# Side-chain variants of a minibinder against a PPOX class enzyme

The starting design is a helical minibinder of 74 residues, modelled against a PPOX class probable F420-dependent enzyme from Saccharothrix.

Target sequence: MSLLPDPSTALGARVARDLSERMIGWITSVDRAGTPQPAPVWFLWHEDRVLFYSQPSAKRLERIKANPRASFHLNDEGLAHQLTLFTGTLAQAADVPPAAEHPDFLKKYEDLAIRSFGSVQRFSDLFNVAFVFTPEKARMH

Starting design: GSEEVFREIVAIAREKVGASEGAVRRMRAAFERENFPGLVEVLREVIGDDHPEDFDILLALVAELQHARERERQ

Predicted starting complex, target first:
Amino acid sequence: MSLLPDPSTALGARVARDLSERMIGWITSVDRAGTPQPAPVWFLWHEDRVLFYSQPSAKRLERIKANPRASFHLNDEGLAHQLTLFTGTLAQAADVPPAAEHPDFLKKYEDLAIRSFGSVQRFSDLFNVAFVFTPEKARMH
Amino acid sequence: GSEEVFREIVAIAREKVGASEGAVRRMRAAFERENFPGLVEVLREVIGDDHPEDFDILLALVAELQHARERERQ
Repeated sequence: MSLLPDPSTALGARVARDLSERMIGWITSVDRAGTPQPAPVWFLWHEDRVLFYSQPSAKRLERIKANPRASFHLNDEGLAHQLTLFTGTLAQAADVPPAAEHPDFLKKYEDLAIRSFGSVQRFSDLFNVAFVFTPEKARMH
Repeated sequence: GSEEVFREIVAIAREKVGASEGAVRRMRAAFERENFPGLVEVLREVIGDDHPEDFDILLALVAELQHARERERQ
């Protein structure tokens, strides 16, 4: 069952739109010392989970393996009037295609990847580790 | 505007990894030519793979930099 509110409601419609259209979400993982480490990521909401690609970092992989607890949230407009926050778990995904071969990711990010990296393939080569965040609880307003 | 965003990118690179004056000159040259892929390349080289969250932050600022430059052109 989805954690998202009923899309026929104003809240559910807003949350669904934001997850589809917002370009930056914030993943927070926990390091070895127990310190939350937030990072802004390009993300795709897909099948009630968040997909993002990362540069290859042994440090990040080891931290996530050691403690998979994480959160994901979207920026508000600065006054916390529209909140979309999830807690759950983060894991490396082995069955997700590279960004350059993921049609839904390309639909959302192809233009930004070209502008920032020169090509989608360049982004995909640099951000070649896929992570999936699985929401377990949500806070939305 | 774009100059303030660029200076913040440089400040973060200096604070986190002690970016050299040579690296800063390369960042400035890329910014002046609006070569944002080139700027990302310098940032990747300077940050390495030990600071993944900081690199994610710097990429978000490069996107902000692009938006600011576009607004200045219009």

Binder helix 4 supplies most of the interface. Its Glu53 and Asp56 pair with target arginines, Ile57 and Ala60 rest on target Pro40, and Phe55 and Leu59 meet target Phe127. Helix 3 lies against target Ser116 to Gly118, and the loop between the two helices makes backbone hydrogen bonds to target Gln55 and Ser57. All structures and binding effects described here are computed, not measured.

Each mutant alters the binder and is compared with the baseline, the best design up to that point.

## 1. Phe36Arg + Glu41Arg

In helix 3, Phe36 grazes target Arg115 and Ser116, and Glu41 forms a salt bridge with target Arg122. Predicted affinity falls sharply. No reliable bound arrangement emerges, perhaps because the new arginines are repelled by the target's own.

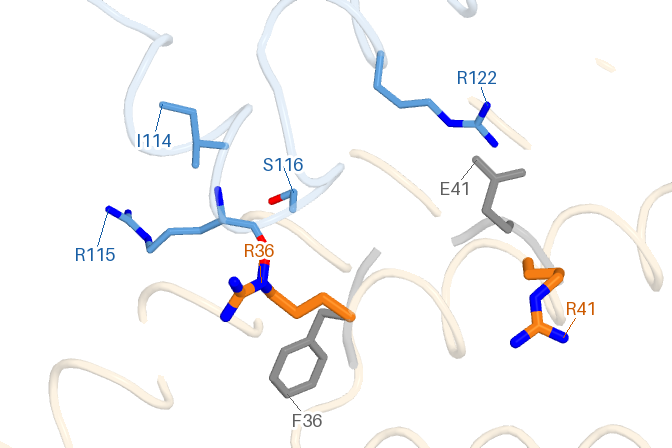
Phe36Arg + Glu41Arg near target Arg115, Ser116 and Arg122, with old side chains gray, new ones orange and target residues blue. Dashes in these pictures mark polar contacts in a single prediction; some don't hold up in repeat predictions, and the text doesn't count them.

## 2. Glu53His + His67Glu

In helix 4, Glu53 forms salt bridges with target Arg60 and Arg63 and touches Gln37 and Ala39, while binder His67 has no lasting partner. Predicted binding is much weaker, and the binder cannot be placed with confidence. Losing the acid beside two arginines is a likely contributor.

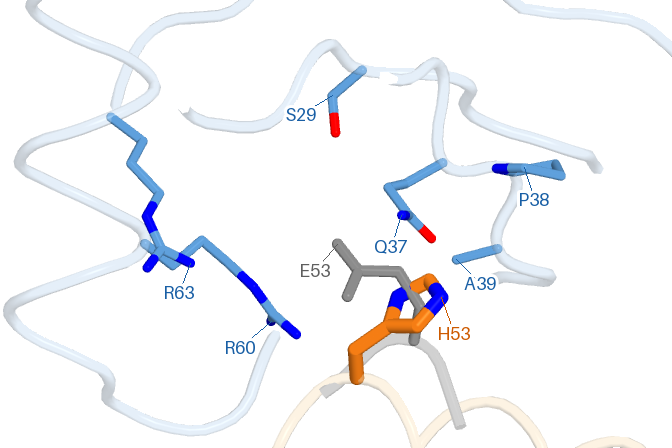
Glu53His with target Gln37, Ala39, Arg60 and Arg63.

## 3. Ala60Phe

Ala60 in helix 4 sets its methyl group against target Pro40. The substitution is expected to reduce affinity. The ring reaches target Ile24 instead, and binder Asp50 gains a salt bridge with target Lys59, but binder Pro37 and Gln66 lose their packing and hydrogen bond, respectively, with target Ser116. The added bulk may shift the binder on its site.

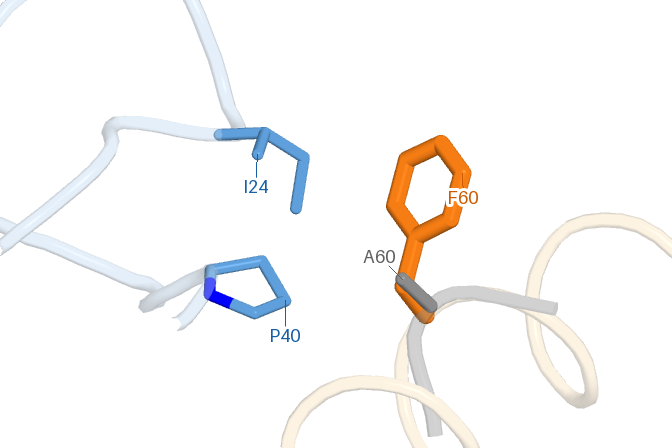
Ala60Phe with target Ile24 and Pro40.

## 4. Pro37Ala

Pro37 in helix 3 nestles against target Ser116, Phe117 and Gly118. With alanine, predicted affinity falls and the modelled complex becomes uncertain. The proline ring probably offers a rigid, close-fitting surface that a methyl group cannot match.

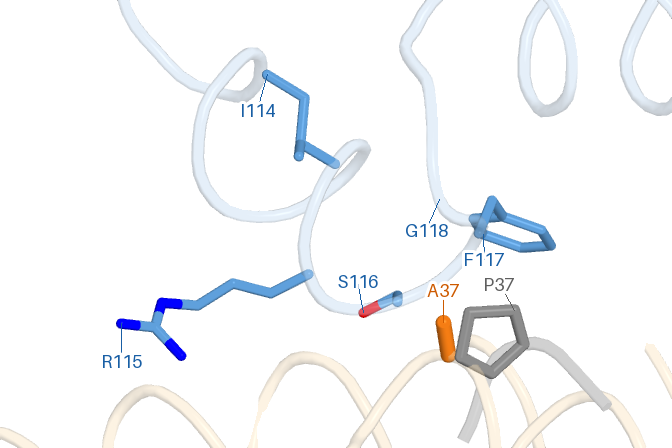
Pro37Ala beside the target stretch from Ile114 to Gly118.

## 5. Asp50Asn + Glu53Ile

Loop residue Asp50 only brushes target Lys59, whereas binder Glu53 pairs with target Arg60 and Arg63. This pair is expected to reduce affinity greatly. There is no dependable model of the new contacts, but removing two negative charges plausibly weakens attraction to this basic patch.

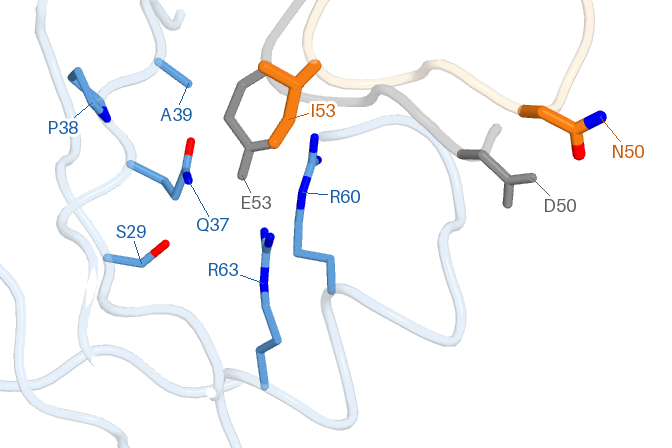
Asp50Asn + Glu53Ile with target Gln37, Ala39, Arg60 and Arg63.

## 6. Glu41Gln + Ile57Thr

Glu41 pairs with target Arg122, and Ile57 in helix 4 leans on target Pro40. Predicted binding is weaker, with no well-defined docking. Glutamine lacks the charge, and threonine is smaller and more polar than isoleucine, so either could be responsible.

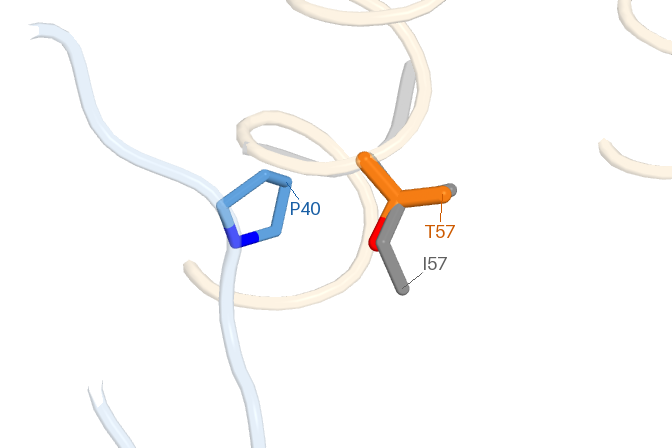
Ile57Thr beside target Pro40.

## 7. Glu53Asn

Here Glu53, the partner of target Arg60 and Arg63, changes alone. Predicted affinity falls, and the binder's position is unresolved. A shorter, neutral amide cannot form salt bridges, so this result and mutants 2 and 5 suggest that the site prefers an acid.

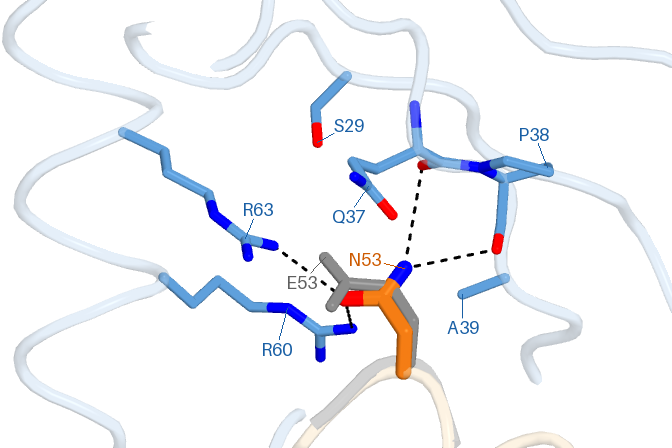
Glu53Asn among target Gln37, Ala39, Arg60 and Arg63.

## 8. Phe55Ala + Leu59Ile

Phe55 touches target Gln55 and Phe127, and Leu59, one turn along helix 4, touches target Phe117 and Phe127. Predicted binding is far weaker. No trustworthy complex results; removing a ring and moving a branch toward the backbone probably spoils the fit against the target's aromatic residues.

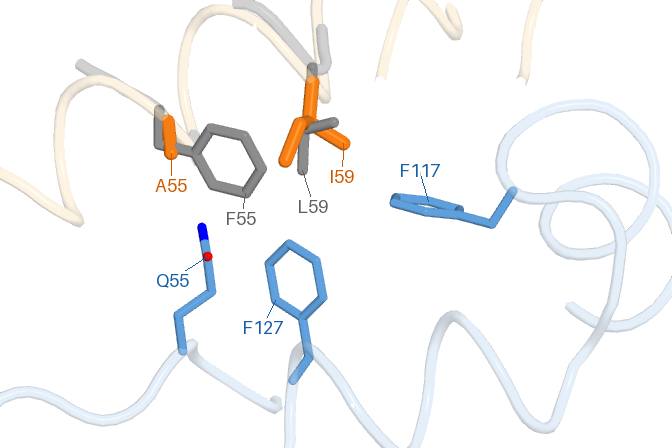
Phe55Ala + Leu59Ile with target Gln55, Phe117 and Phe127.

## 9. Ala63Val

Ala63 in helix 4 makes no consistent contact with the target. Predicted affinity rises sharply, and this mutant replaces the starting design as the baseline.

Val63 packs against target Trp42 and Leu112. Binder Leu59 now reaches that tryptophan too, and binder Pro52 meets target Ala58. Valine's two extra methyl groups likely fill a hydrophobic gap that alanine leaves open. This seems to outweigh several losses: binder Glu53 gives up its contact with target Gln37 and its salt bridge with Arg60, and binder Asp56 leaves target Ala39.

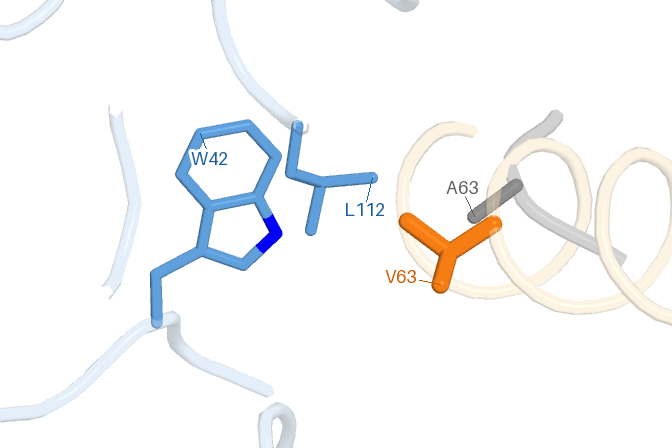
Ala63Val with target Trp42 and Leu112.

## 10. Phe55His + Asp56Glu

In the new baseline, Phe55 lies against target Phe127, while binder Asp56 touches target Pro40 and pairs with Arg60. The substitutions are expected to reduce affinity substantially. His55 trades target Phe127 for a hydrogen bond with target Gln55. Binder Glu56 keeps the salt bridge, but Val63 loses target Trp42. Poorer hydrophobic packing may be the cost, though neither substitution is tested alone.

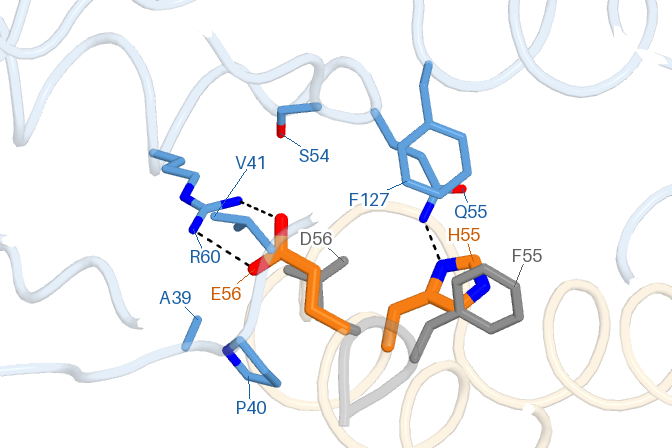
Phe55His + Asp56Glu with target Pro40, Gln55, Arg60 and Phe127.

## 11. Leu59Tyr

Leu59 sits among target Trp42, Phe117 and Phe127. Predicted affinity falls steeply with tyrosine, and no convincing binding mode remains. This aromatic cluster probably has too little room for a rigid ring tipped with a polar hydroxyl.

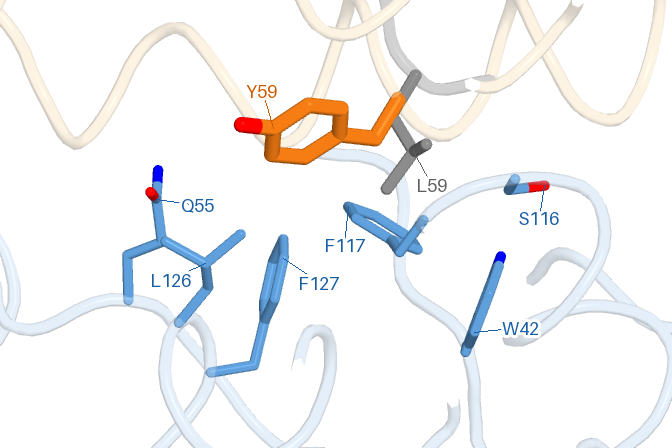
Leu59Tyr with target Trp42, Phe117 and Phe127.

## 12. Phe55Tyr + Glu70Pro

Phe55 contacts target Phe127, and Glu70, near the end of helix 4, has no stable partner. Predicted binding is much weaker. Tyr55 lies against target Gln55 rather than Phe127, and binder Pro70 remains unengaged. The hydroxyl may draw the ring away from its nonpolar neighbour, and proline may disrupt the helix.

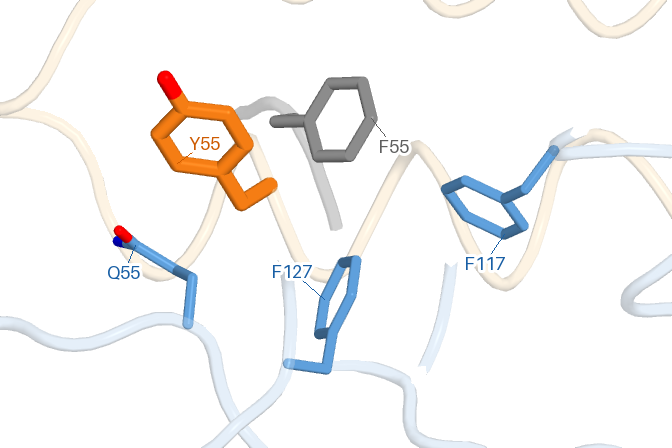
Phe55Tyr with target Gln55, Phe117 and Phe127.

## 13. Glu41Gly + Gln66Trp

Glu41 pairs with target Arg122, and Gln66 in helix 4 hydrogen-bonds to target Arg115 and Ser116. Predicted affinity falls by a wide margin. Gly41 has no regular partner, Trp66 rests on target Leu112 and Arg115 without those hydrogen bonds, and binder Val63 loses target Trp42. Lost polar contacts, crowding near the valine and a helix loosened by glycine could all contribute.

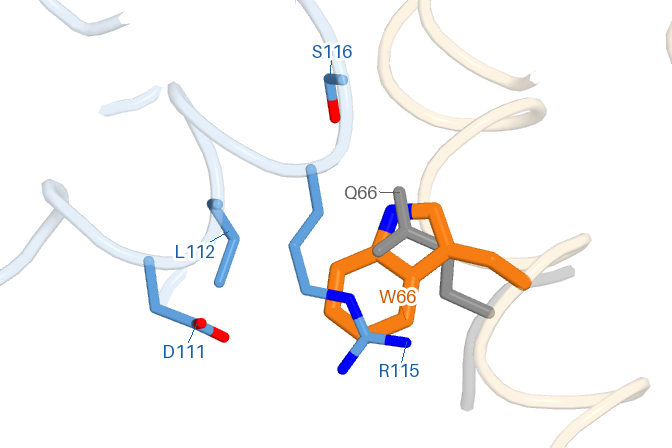
Gln66Trp with target Leu112, Arg115 and Ser116.

## 14. Glu41Leu

This mutant replaces only Glu41, the salt-bridge partner of target Arg122. It is expected to reduce affinity. Leu41 finds no persistent contact, and binder Val63 parts from target Trp42, although binder Glu53 regains its bridge to target Arg60. The cost may come from this wider shift as well as from the missing charge.

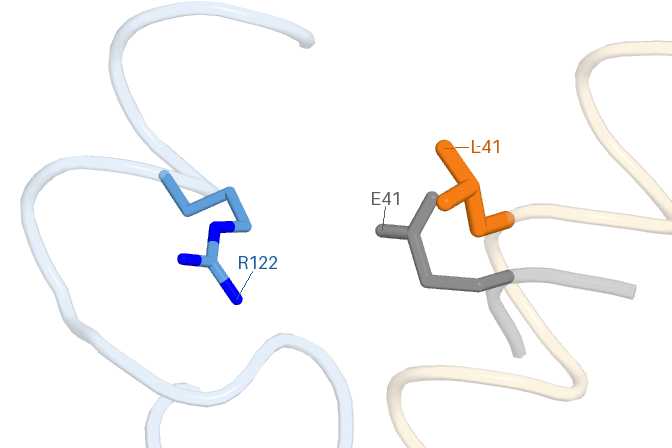
Glu41Leu beside target Arg122.

## 15. Val63Ser

Val63 fits against target Trp42 and Leu112. With serine, predicted binding is far weaker. Ser63 only skims target Leu112 and Ser116, and binder Leu59 also loses target Trp42. Like the original alanine, serine appears too small for this space, and its hydroxyl is poorly suited to nonpolar surroundings.

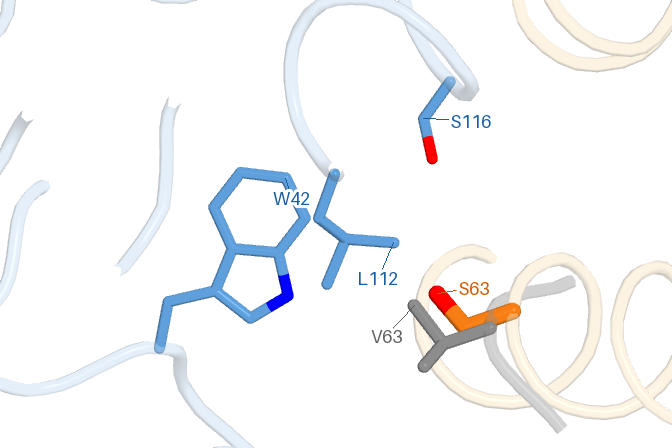
Val63Ser with target Trp42, Leu112 and Ser116.

## 16. Phe36Met + Ile57Arg

Phe36 lightly touches target Arg115 and Ser116, and binder Ile57 rests on target Pro40. Together the substitutions are expected to reduce affinity markedly. Both new residues keep the same partners, so their own contacts do not explain the result. Elsewhere, binder Pro37 loses target Arg115 and binder Pro52 loses target Ala58. A positive charge near the target's basic patch may be unfavorable.

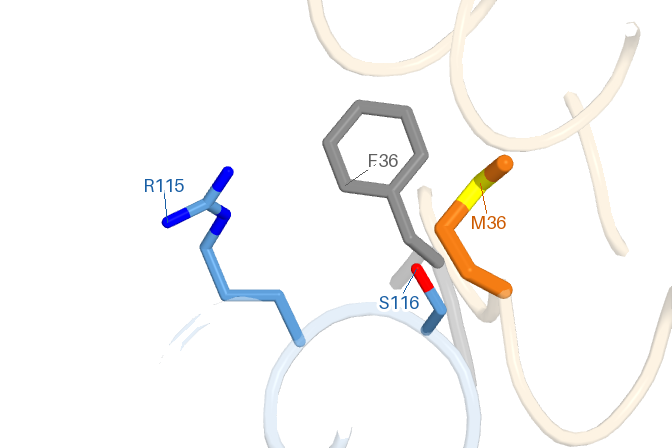
Phe36Met with target Arg115 and Ser116.

## 17. Pro52Ala + Glu70Asp

Pro52, early in helix 4, touches target Ser57, Ala58 and Lys59, while binder Glu70 has no stable partner. Predicted affinity rises, and both substitutions join the baseline.

Ala52 sits against target Gln55, Ser57 and Ala58, and binder Asp70 forms a salt bridge with target Arg115. Binder Phe36 also settles against that arginine, and Asp49 gains packing and a backbone hydrogen bond with target Ser57. The bridge from binder Glu41 to target Arg122 is lost, so it appears dispensable here. Alanine may let the neighbouring loop sit closer while aspartate anchors the far end of the helix, but their contributions cannot be separated.

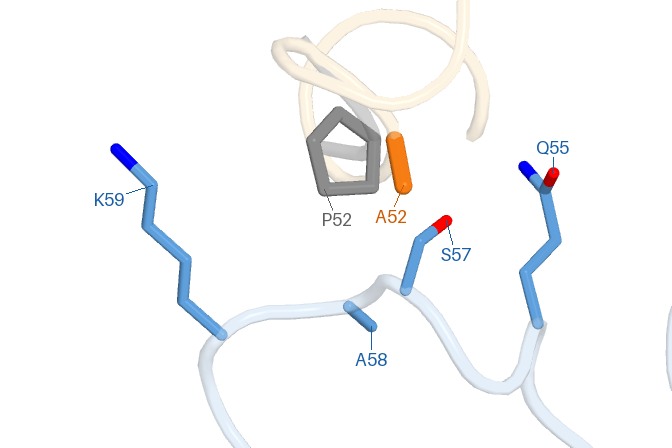
Pro52Ala with target Gln55, Ser57, Ala58 and Lys59.

## The best design and what the target wants

The best design overall carries Pro52Ala + Ala63Val + Glu70Asp. Its predicted binding is much stronger than that of the starting design, and its interface is modelled with confidence.

Final design: GSEEVFREIVAIAREKVGASEGAVRRMRAAFERENFPGLVEVLREVIGDDHAEDFDILLALVVELQHARDRERQ

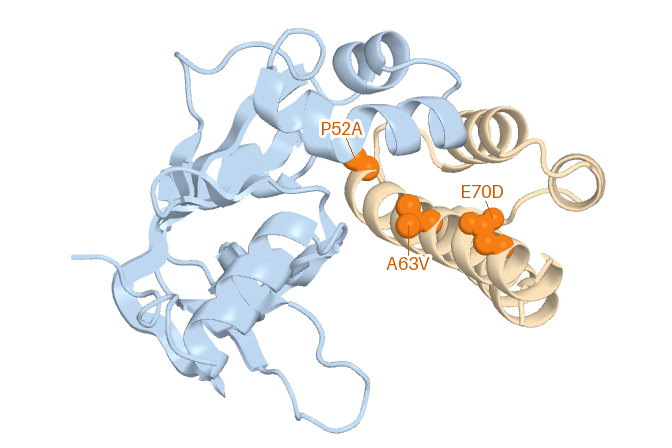
The whole final complex, with the target pale blue, the binder pale orange and side chains that differ from the start as orange spheres.

The predictions favor a closely fitted hydrophobic face on binder helix 4. Valine at 63, against target Trp42 and Leu112, has the clearest support. Beside it, the models prefer leucine at 59 among target Trp42, Phe117 and Phe127, and a small alanine at 60 over target Pro40. Binder Phe55 and Ile57 also seem worth keeping, although they are changed only in pairs. On helix 3, proline at 37 suits the target stretch from Arg115 to Gly118.

Around this core, the predictions favor acids facing the target's arginines: binder Glu53 at target Arg60 and Arg63, and binder Asp56 at target Arg60. Binder Asp70, facing target Arg115, is supported in combination with a small residue, Ala52. Binder Glu41 fares better than leucine, even though its salt bridge is absent from the final model.

The predictions argue against neutralizing binder position 53, placing aromatic rings at 59 or 60, and leaving position 63 small or polar. With less certainty, because the evidence comes from paired substitutions, they also disfavor adding arginines opposite this basic surface and putting polar rings at position 55.